Q: The target is a Cro/Cl family transcriptional regulator from Agarivorans sp. B2Z047, possibly one domain of it: MGGRIVTIKENPLLALKQAVELLGGQHGAARALETRQGSVWHWINTQKRVPANLAIKLEKATDGKVTRHQLRPDLYPSEEVS

The starting nanobody, numbered sequentially along its chain, is: QVQLVESGGGLVQAGGSLRLSCAASGFTSDNYFIHWYRQAPGKEREWVAAISNSSSVIHYADSVKGRFTISRDNAKNTVYLQMNSLKPEDTAVYYCNVVEDFSSGRLGKYWGQGTQVTVSA

The predicted pose of the binder on its target:
């Protein structure tokens, strides 16, 4: 950790919230991910990010509009576009 | 401004079919989903189905899977909900909903006025 945390991750929570809203809210996201609405609530309110094992599934559920790199930059760092 | 015009509701006997239409226009981005919701009297609004703007991603509620089909005619900017094998519990006002422009931090959520579907026993 380099001593600064400001904007280090632009925002796994925001990415999660954006994905959830595209899918019709917490119930829509739960359906798309084959889980319970309460689990989605927990990710947003407690974990502040999507579980690692669901990042790719959520990306696919949004038709790529929110990517694994936005959802879990800790696991899927963005590579510079060359 | 996104604009939504719904049509196709009506009265049908159980086992019958209806096709709902949602004419949607005015999108400002390529980042949107189109949804159908429904609301029965005395109940909360319930999500039914969704389709991405590319039509490549489609989601259904379990209660309608296998009976309802969502589709989109990109040339007409119209989303359809084909409802087959209708049951009395499908009776509701059906709403078209669009969620747009998510990546800019400004969210557009747009609702139609709804179309009544009544399924008699």
């Amino acid at each position: 950790m380099g001593g600064r945390i400001v904007t280090i991750k632009e925002n796994p929570l925001l990415a999660l919230k954006q994905a959830v809203e595209l899918l019709g809210g917490q119930h829509g996201a739960a359906r798309a991910l084959e889980t319970r609405q309460g689990s989605v609530w927990h990710w947003i309110n407690t974990q502040k990010r999507v579980p690692a094992n669901l990042a790719i599934k959520l990306e696919k559920a949004t038709d790529g509009k929110v990517t694994r790199h936005q959802l879990r930059p800790d696991l899927y760092p963005s590579e510079e576009v060359s | 401004q996104v604009q939504l015009v719904e049509s196709g509701g009506g009265l049908v006997q159980a086992g019958g079919s209806l096709r709902l239409s949602c004419a949607a226009s005015g999108f400002t981005s390529d980042n949107y989903f189109i949804h159908w919701y429904r609301q029965a009297p005395g109940k909360e609004r319930e999500w039914v189905a969704a389709i991405s703007n590319s039509s490549s991603v489609i989601h259904y509620a379990d209660s309608v899977k296998g009976r309802f089909t969502i589709s989109r005619d990109n040339a007409k900017n119209t989303v359809y909900l084909q409802m087959n094998s209708l049951k009395p519990e499908d009776t509701a006002v059906y709403y078209c909903n669009v969620v747009e422009d998510f990546s800019s931090g400004r969210l557009g959520k747009y609702w139609g006025q709804g179309t009544q579907v009544t399924v008699s026993a």

A: All structures and binding effects here are predictions, and none of these binders has been made or tested.

Q: The first mutant is Asn31Arg + Ser56Arg + Lys109Tyr. What do the original residues touch, and what happens?

A: Asn31 in CDR1 grazes target Leu22 and Lys65, Ser56 in CDR2 grazes target Asp63, and Lys109 in CDR3 forms a salt bridge with target Glu21. Predicted affinity increases greatly, and this mutant becomes the incumbent. Arg31 lies against target Lys65 and hydrogen-bonds to its backbone, Arg56 forms a salt bridge with Asp63, and Tyr109 rests on Glu21 with a hydrogen bond. Framework Trp47 also gains contact with target Gly28. Because the mutations arrive together, none can take the credit alone.

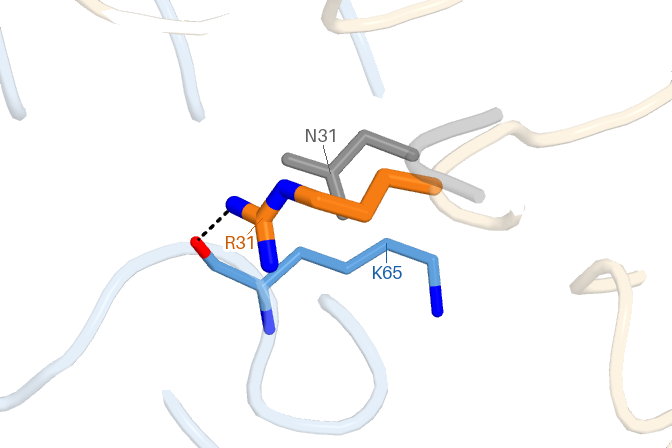
Asn31Arg beside target Lys65, with the old side chain in gray, the new one in orange and the target in blue. Each close-up shows one of several predicted models, with close polar atoms joined by dashes; a bond that most other predictions lack is treated as absent in the text.

Q: What about Val57Ser, in CDR2?

A: Val57 sits against target Ala61 and Asp63. Serine is predicted to impair binding severely, so valine stays. Ser57 hydrogen-bonds to the Ala61 backbone and still touches Asp63, but the packing against Ala61 goes, as does that of binder Tyr109 against target Glu21. A hydrogen bond is probably poor compensation for valine's nonpolar surface.

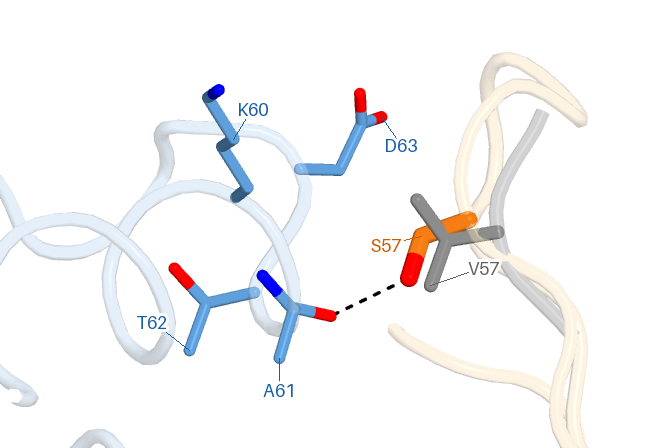
Val57Ser with target Lys60, Ala61, Thr62 and Asp63.

Q: Asp101Glu lengthens a CDR3 side chain by one carbon. What follows?

A: Asp101 only brushes target Leu22. The mutant is expected to be a much weaker binder and is dropped. Glu101 makes glancing contact with target Gln18, Leu22 and Lys65, which hardly explains so large an effect. Possibly the longer side chain pushes its charge into unsuitable surroundings near the leucine.

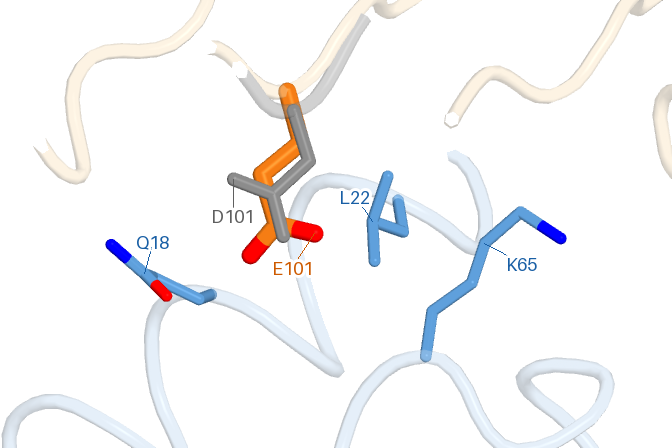
Asp101Glu with target Gln18, Leu22 and Lys65.

Q: How does Tyr32Gln fare?

A: Tyr32, in CDR1, has just a faint contact with target Lys65. Predicted affinity decreases sharply, and the incumbent stands. The mutant cannot be placed reliably on the target, so its contacts are unknown. The tyrosine ring may support the shape of the loop, which could matter even with little direct contact.

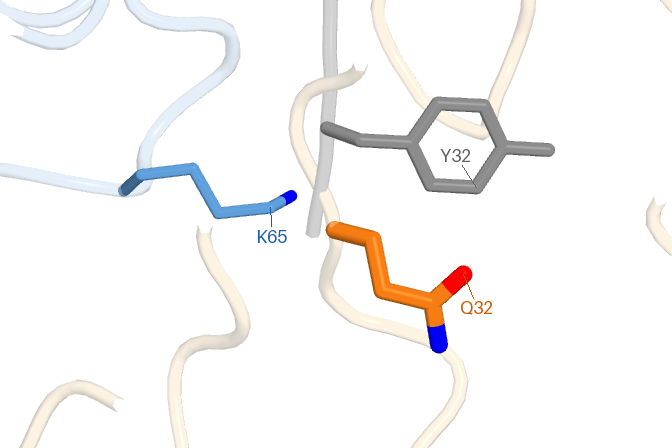
Tyr32Gln with target Lys65.

Q: And Tyr109Arg, which puts a positive charge back at that position?

A: Tyr109 lies against target Glu21 and hydrogen-bonds to it. The mutation is predicted to impair binding, so tyrosine is kept. Arg109 still touches Glu21 and forms a salt bridge with it, while binder Trp47 loses contact with target Gly28. A rigid ring with a hydroxyl may suit this spot better than a flexible cation, whose charge pairing must compete with water.

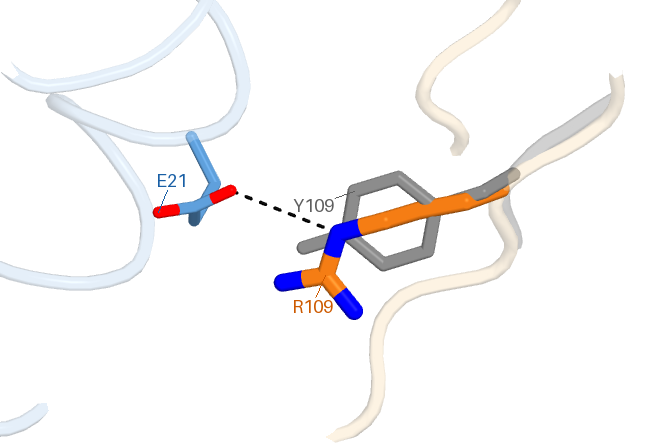
Tyr109Arg beside target Glu21.

Q: What does Ser54Thr do?

A: Ser54, in CDR2, hydrogen-bonds to target Asp63. The threonine mutant is expected to be a stronger binder and takes over as the incumbent. Thr54 makes the same hydrogen bond, so the contacts do not explain the gain. Its branched side chain might hold the hydroxyl more steadily in place.

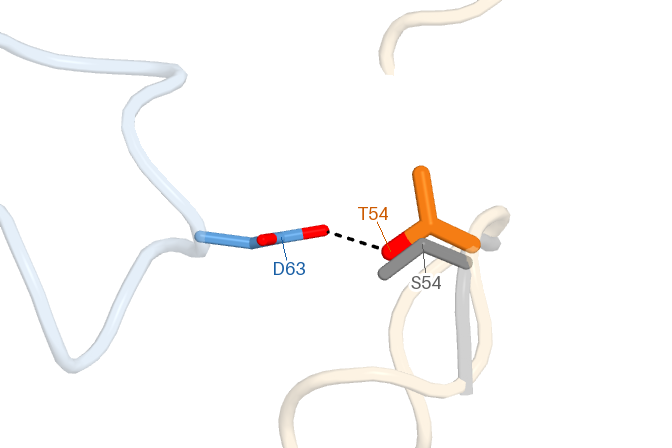
Ser54Thr beside target Asp63.

Q: How does Asp101Leu compare with that incumbent?

A: There, Asp101 only skims target Gln18. Leucine is predicted to improve binding and is carried forward. It settles against target Gln18 and Leu22, turning a marginal position into a real contact. Taken with the glutamate result, this suggests that the patch favors nonpolar surface, and that extra reach is no help when it carries a negative charge.

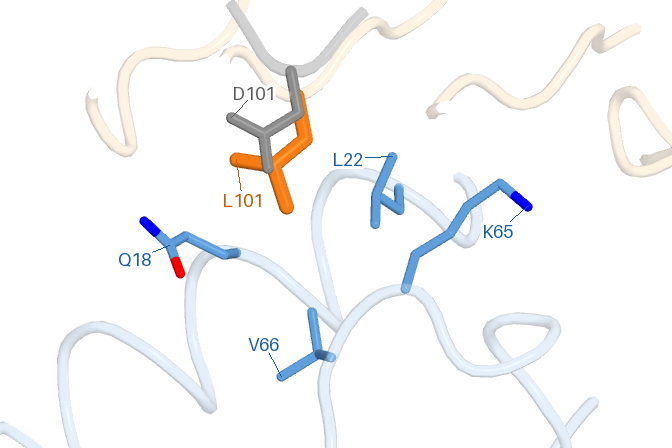
Asp101Leu with target Gln18, Leu22, Lys65 and Val66.

Q: What happens with Arg31Lys on the binder?

A: Binder Arg31 leans on target Lys65 and hydrogen-bonds to its backbone. Predicted affinity is about the same, and the incumbent keeps arginine. Lys31 retains the packing without the hydrogen bond, which suggests that this bond adds little and that either long, basic side chain will serve.

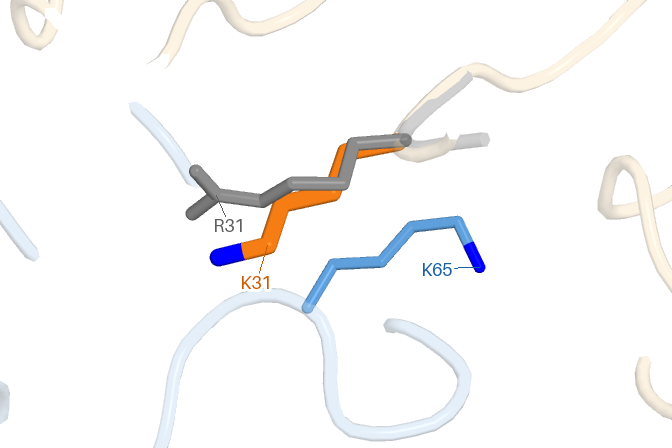
Binder Arg31Lys beside target Lys65.

Q: Next is Phe33Glu + Arg56Tyr + Val57Arg. What is being replaced, and with what result?

A: Phe33, in CDR1, contacts target Leu22, Leu23, Thr62, Asp63 and Lys65. Arg56 has its salt bridge to Asp63, and Val57 touches target Ala61 and Asp63. Predicted affinity decreases steeply, and the set is rejected. No trustworthy bound arrangement emerges. Putting a charge against the target's leucines is a plausible cause, but the loss of the arginine or the valine could also contribute.

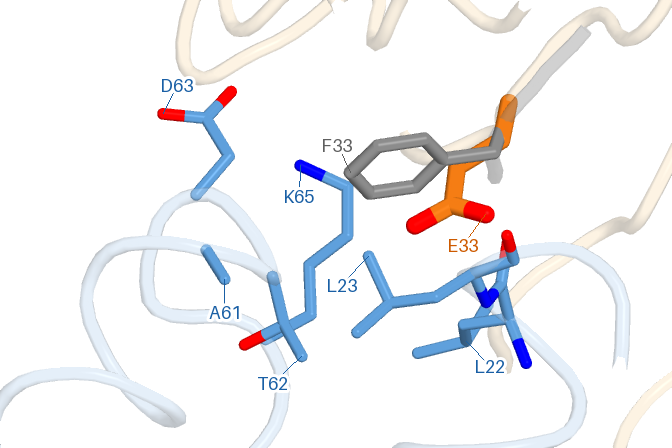
Phe33Glu, with the mutant laid onto the earlier design's pose, among target Leu22, Leu23, Ala61, Thr62, Asp63 and Lys65.

Q: Tyr32Phe removes a hydroxyl. What is the effect?

A: In this incumbent, Tyr32 lightly brushes target Leu22 and Lys65. The mutant is expected to bind about equally well, and tyrosine remains. Phe32 makes the same faint contacts. Since phenylalanine is tolerated and glutamine is not, the aromatic ring is probably the part that matters.

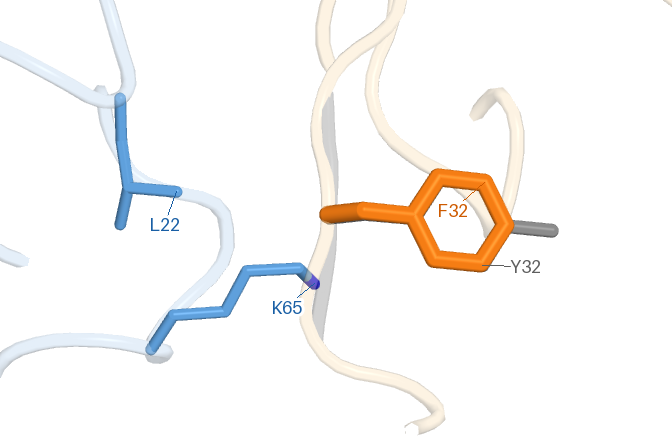
Tyr32Phe with target Leu22 and Lys65.

Q: What about Ser52Tyr?

A: Ser52, in CDR2, sits against target Asp63 and hydrogen-bonds to it. Tyrosine is predicted to impair binding greatly and is not adopted. The ring touches target Asp63 and Lys65, but the hydrogen bond is gone. Binder Phe33 also loses contact with both residues, and binder Asn53 loses its hydrogen bond to Lys65. The larger side chain seems to crowd its neighbors away from this target loop.

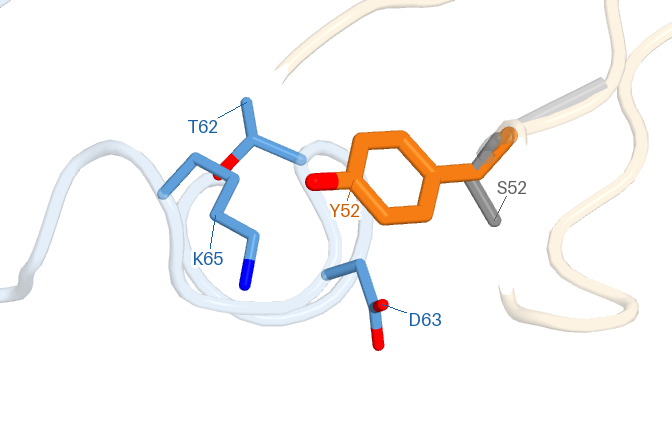
Ser52Tyr with target Thr62, Asp63 and Lys65.

Q: How does Leu107Lys turn out?

A: Leu107, in CDR3, rests against target Glu21. A far weaker binder is expected, so leucine stays. The modelled complex is too uncertain to show any new contacts. Although lysine could in principle pair with the glutamate, leucine may be valuable for covering the nonpolar stem of that side chain.

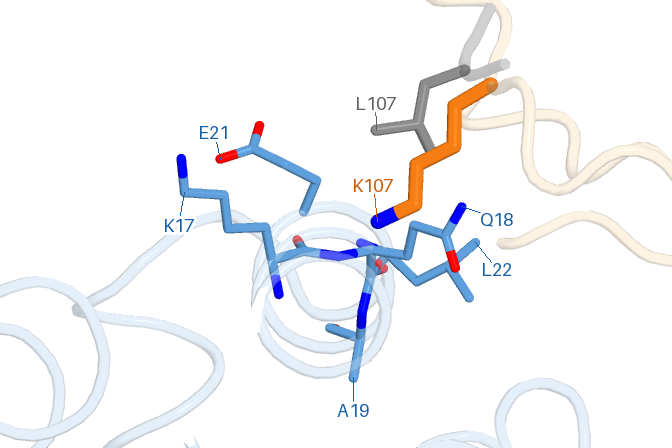
Leu107Lys, with the mutant overlaid on the earlier design's pose, near target Lys17, Gln18, Ala19, Glu21 and Leu22.

Q: And the combination Tyr32Pro + Leu107Asn + Tyr109Lys?

A: Tyr32 grazes target Leu22 and Lys65, while Leu107 and Tyr109 both lie against target Glu21, the tyrosine with a hydrogen bond. Predicted affinity decreases greatly, leaving the incumbent in place. Pro32 has no stable target contact, Asn107 hydrogen-bonds to target Gln18 and Glu21, and Lys109 forms a salt bridge with Glu21. The backbone of binder Phe102 gains a hydrogen bond to Gln18.

However, binder Arg31 and Tyr37 lose their hydrogen bonds to the backbones of target Lys65 and Gly24, respectively, and binder Phe33 parts from Lys65. The new polar contacts apparently fail to offset the wider disruption, though the blame cannot be assigned to one mutation.

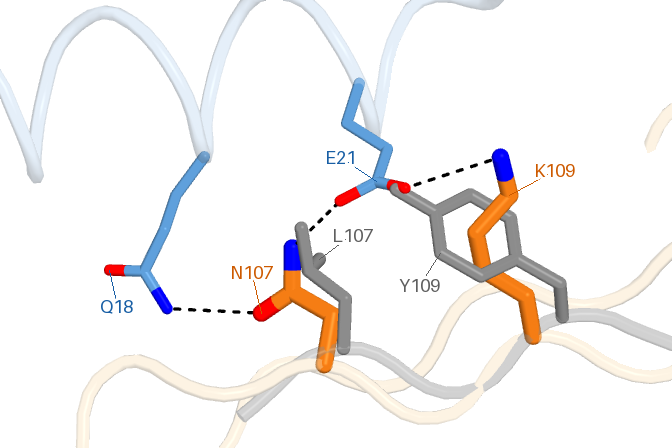
Leu107Asn + Tyr109Lys with target Gln18 and Glu21.

Q: What does Asn53Ser change?

A: Asn53, in CDR2, hydrogen-bonds to target Lys65. Predicted affinity is essentially unchanged, and asparagine is retained. Ser53 keeps that bond, while binder Thr54 gains packing against target Asp63 and binder Phe33 loses it against Lys65. Either small polar residue seems able to do the job.

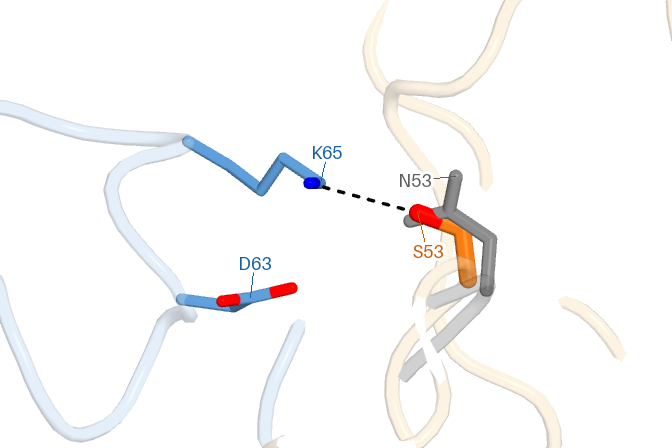
Asn53Ser with target Asp63 and Lys65.

Q: What comes of Leu107Phe?

A: Leu107 has its contact with target Glu21. The phenylalanine mutant is expected to be a weaker binder and is set aside. The ring spreads over target Gln18, Glu21 and Leu22, but the backbone of binder Gly105 loses a hydrogen bond to Gln18. Extra bulk may displace CDR3. Together with the lysine result, this points to a need for a nonpolar side chain of moderate size.

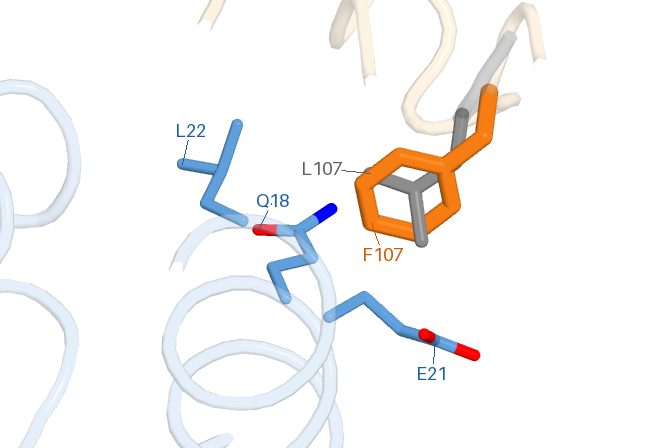
Leu107Phe with target Gln18, Glu21 and Leu22.

Q: And Phe33Trp?

A: Phe33 spans target Leu22, Leu23, Thr62, Asp63 and Lys65. Tryptophan is predicted to impair binding, so phenylalanine stays. Trp33 keeps the leucines and Thr62, reaches target Ala61 and hydrogen-bonds to the Thr62 backbone, while binder Val99 gains contact with target Glu21. Yet the ring no longer touches Asp63 or Lys65. Phenylalanine probably fits better between the target's leucines and that loop.

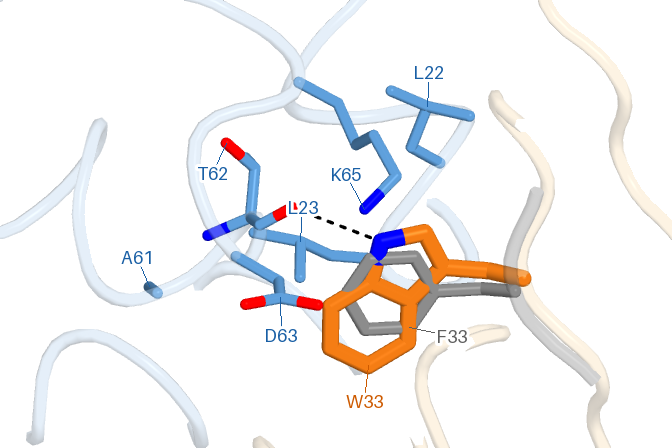
Phe33Trp among target Leu22, Leu23, Ala61, Thr62, Asp63 and Lys65.

Q: Which design is best overall?

A: The incumbent carrying Asn31Arg + Ser54Thr + Ser56Arg + Asp101Leu + Lys109Tyr. It is expected to be a much stronger binder than the starting nanobody, and its interface is modelled with confidence. Its sequence is: QVQLVESGGGLVQAGGSLRLSCAASGFTSDRYFIHWYRQAPGKEREWVAAISNTSRVIHYADSVKGRFTISRDNAKNTVYLQMNSLKPEDTAVYYCNVVELFSSGRLGYYWGQGTQVTVSA

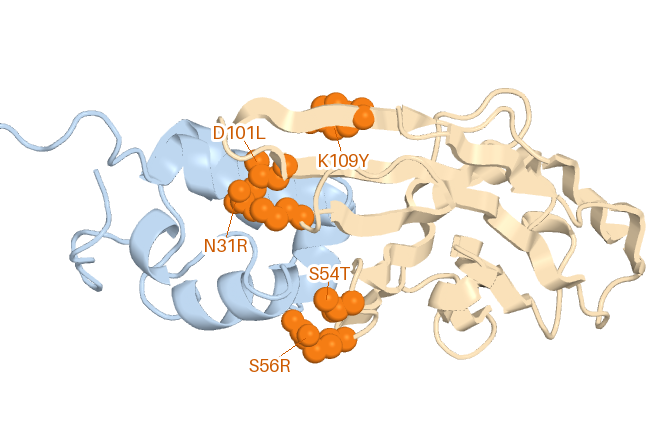
The whole final complex, with the target in pale blue, the binder in pale orange and the side chains that differ from the start as orange spheres.

Q: What does this target want from a binder?

A: Along the target's helical stretch from Gln18 to Leu23, the predictions favor uncharged packing: phenylalanine at binder position 33, leucines at 101 and 107, and tyrosine at 109. Around target Ala61, Asp63 and Lys65, they favor valine at binder position 57 and small hydrogen-bonding residues nearby: serine at 52, asparagine or serine at 53, and threonine at 54. Binder position 32 appears to need an aromatic ring, and 31 accepts arginine or lysine. Binder Arg56 pairs with Asp63, though its contribution is never isolated. Binder His35, Tyr37, Trp47, His59, Asp62, Val99 and Gly105 also make contacts but are never varied.

The predictions argue against extra bulk at binder positions 33, 52 and 107, acidic residues at 101, and basic ones at 107 and 109. They also discourage trading well-fitted packing for a new hydrogen bond or salt bridge.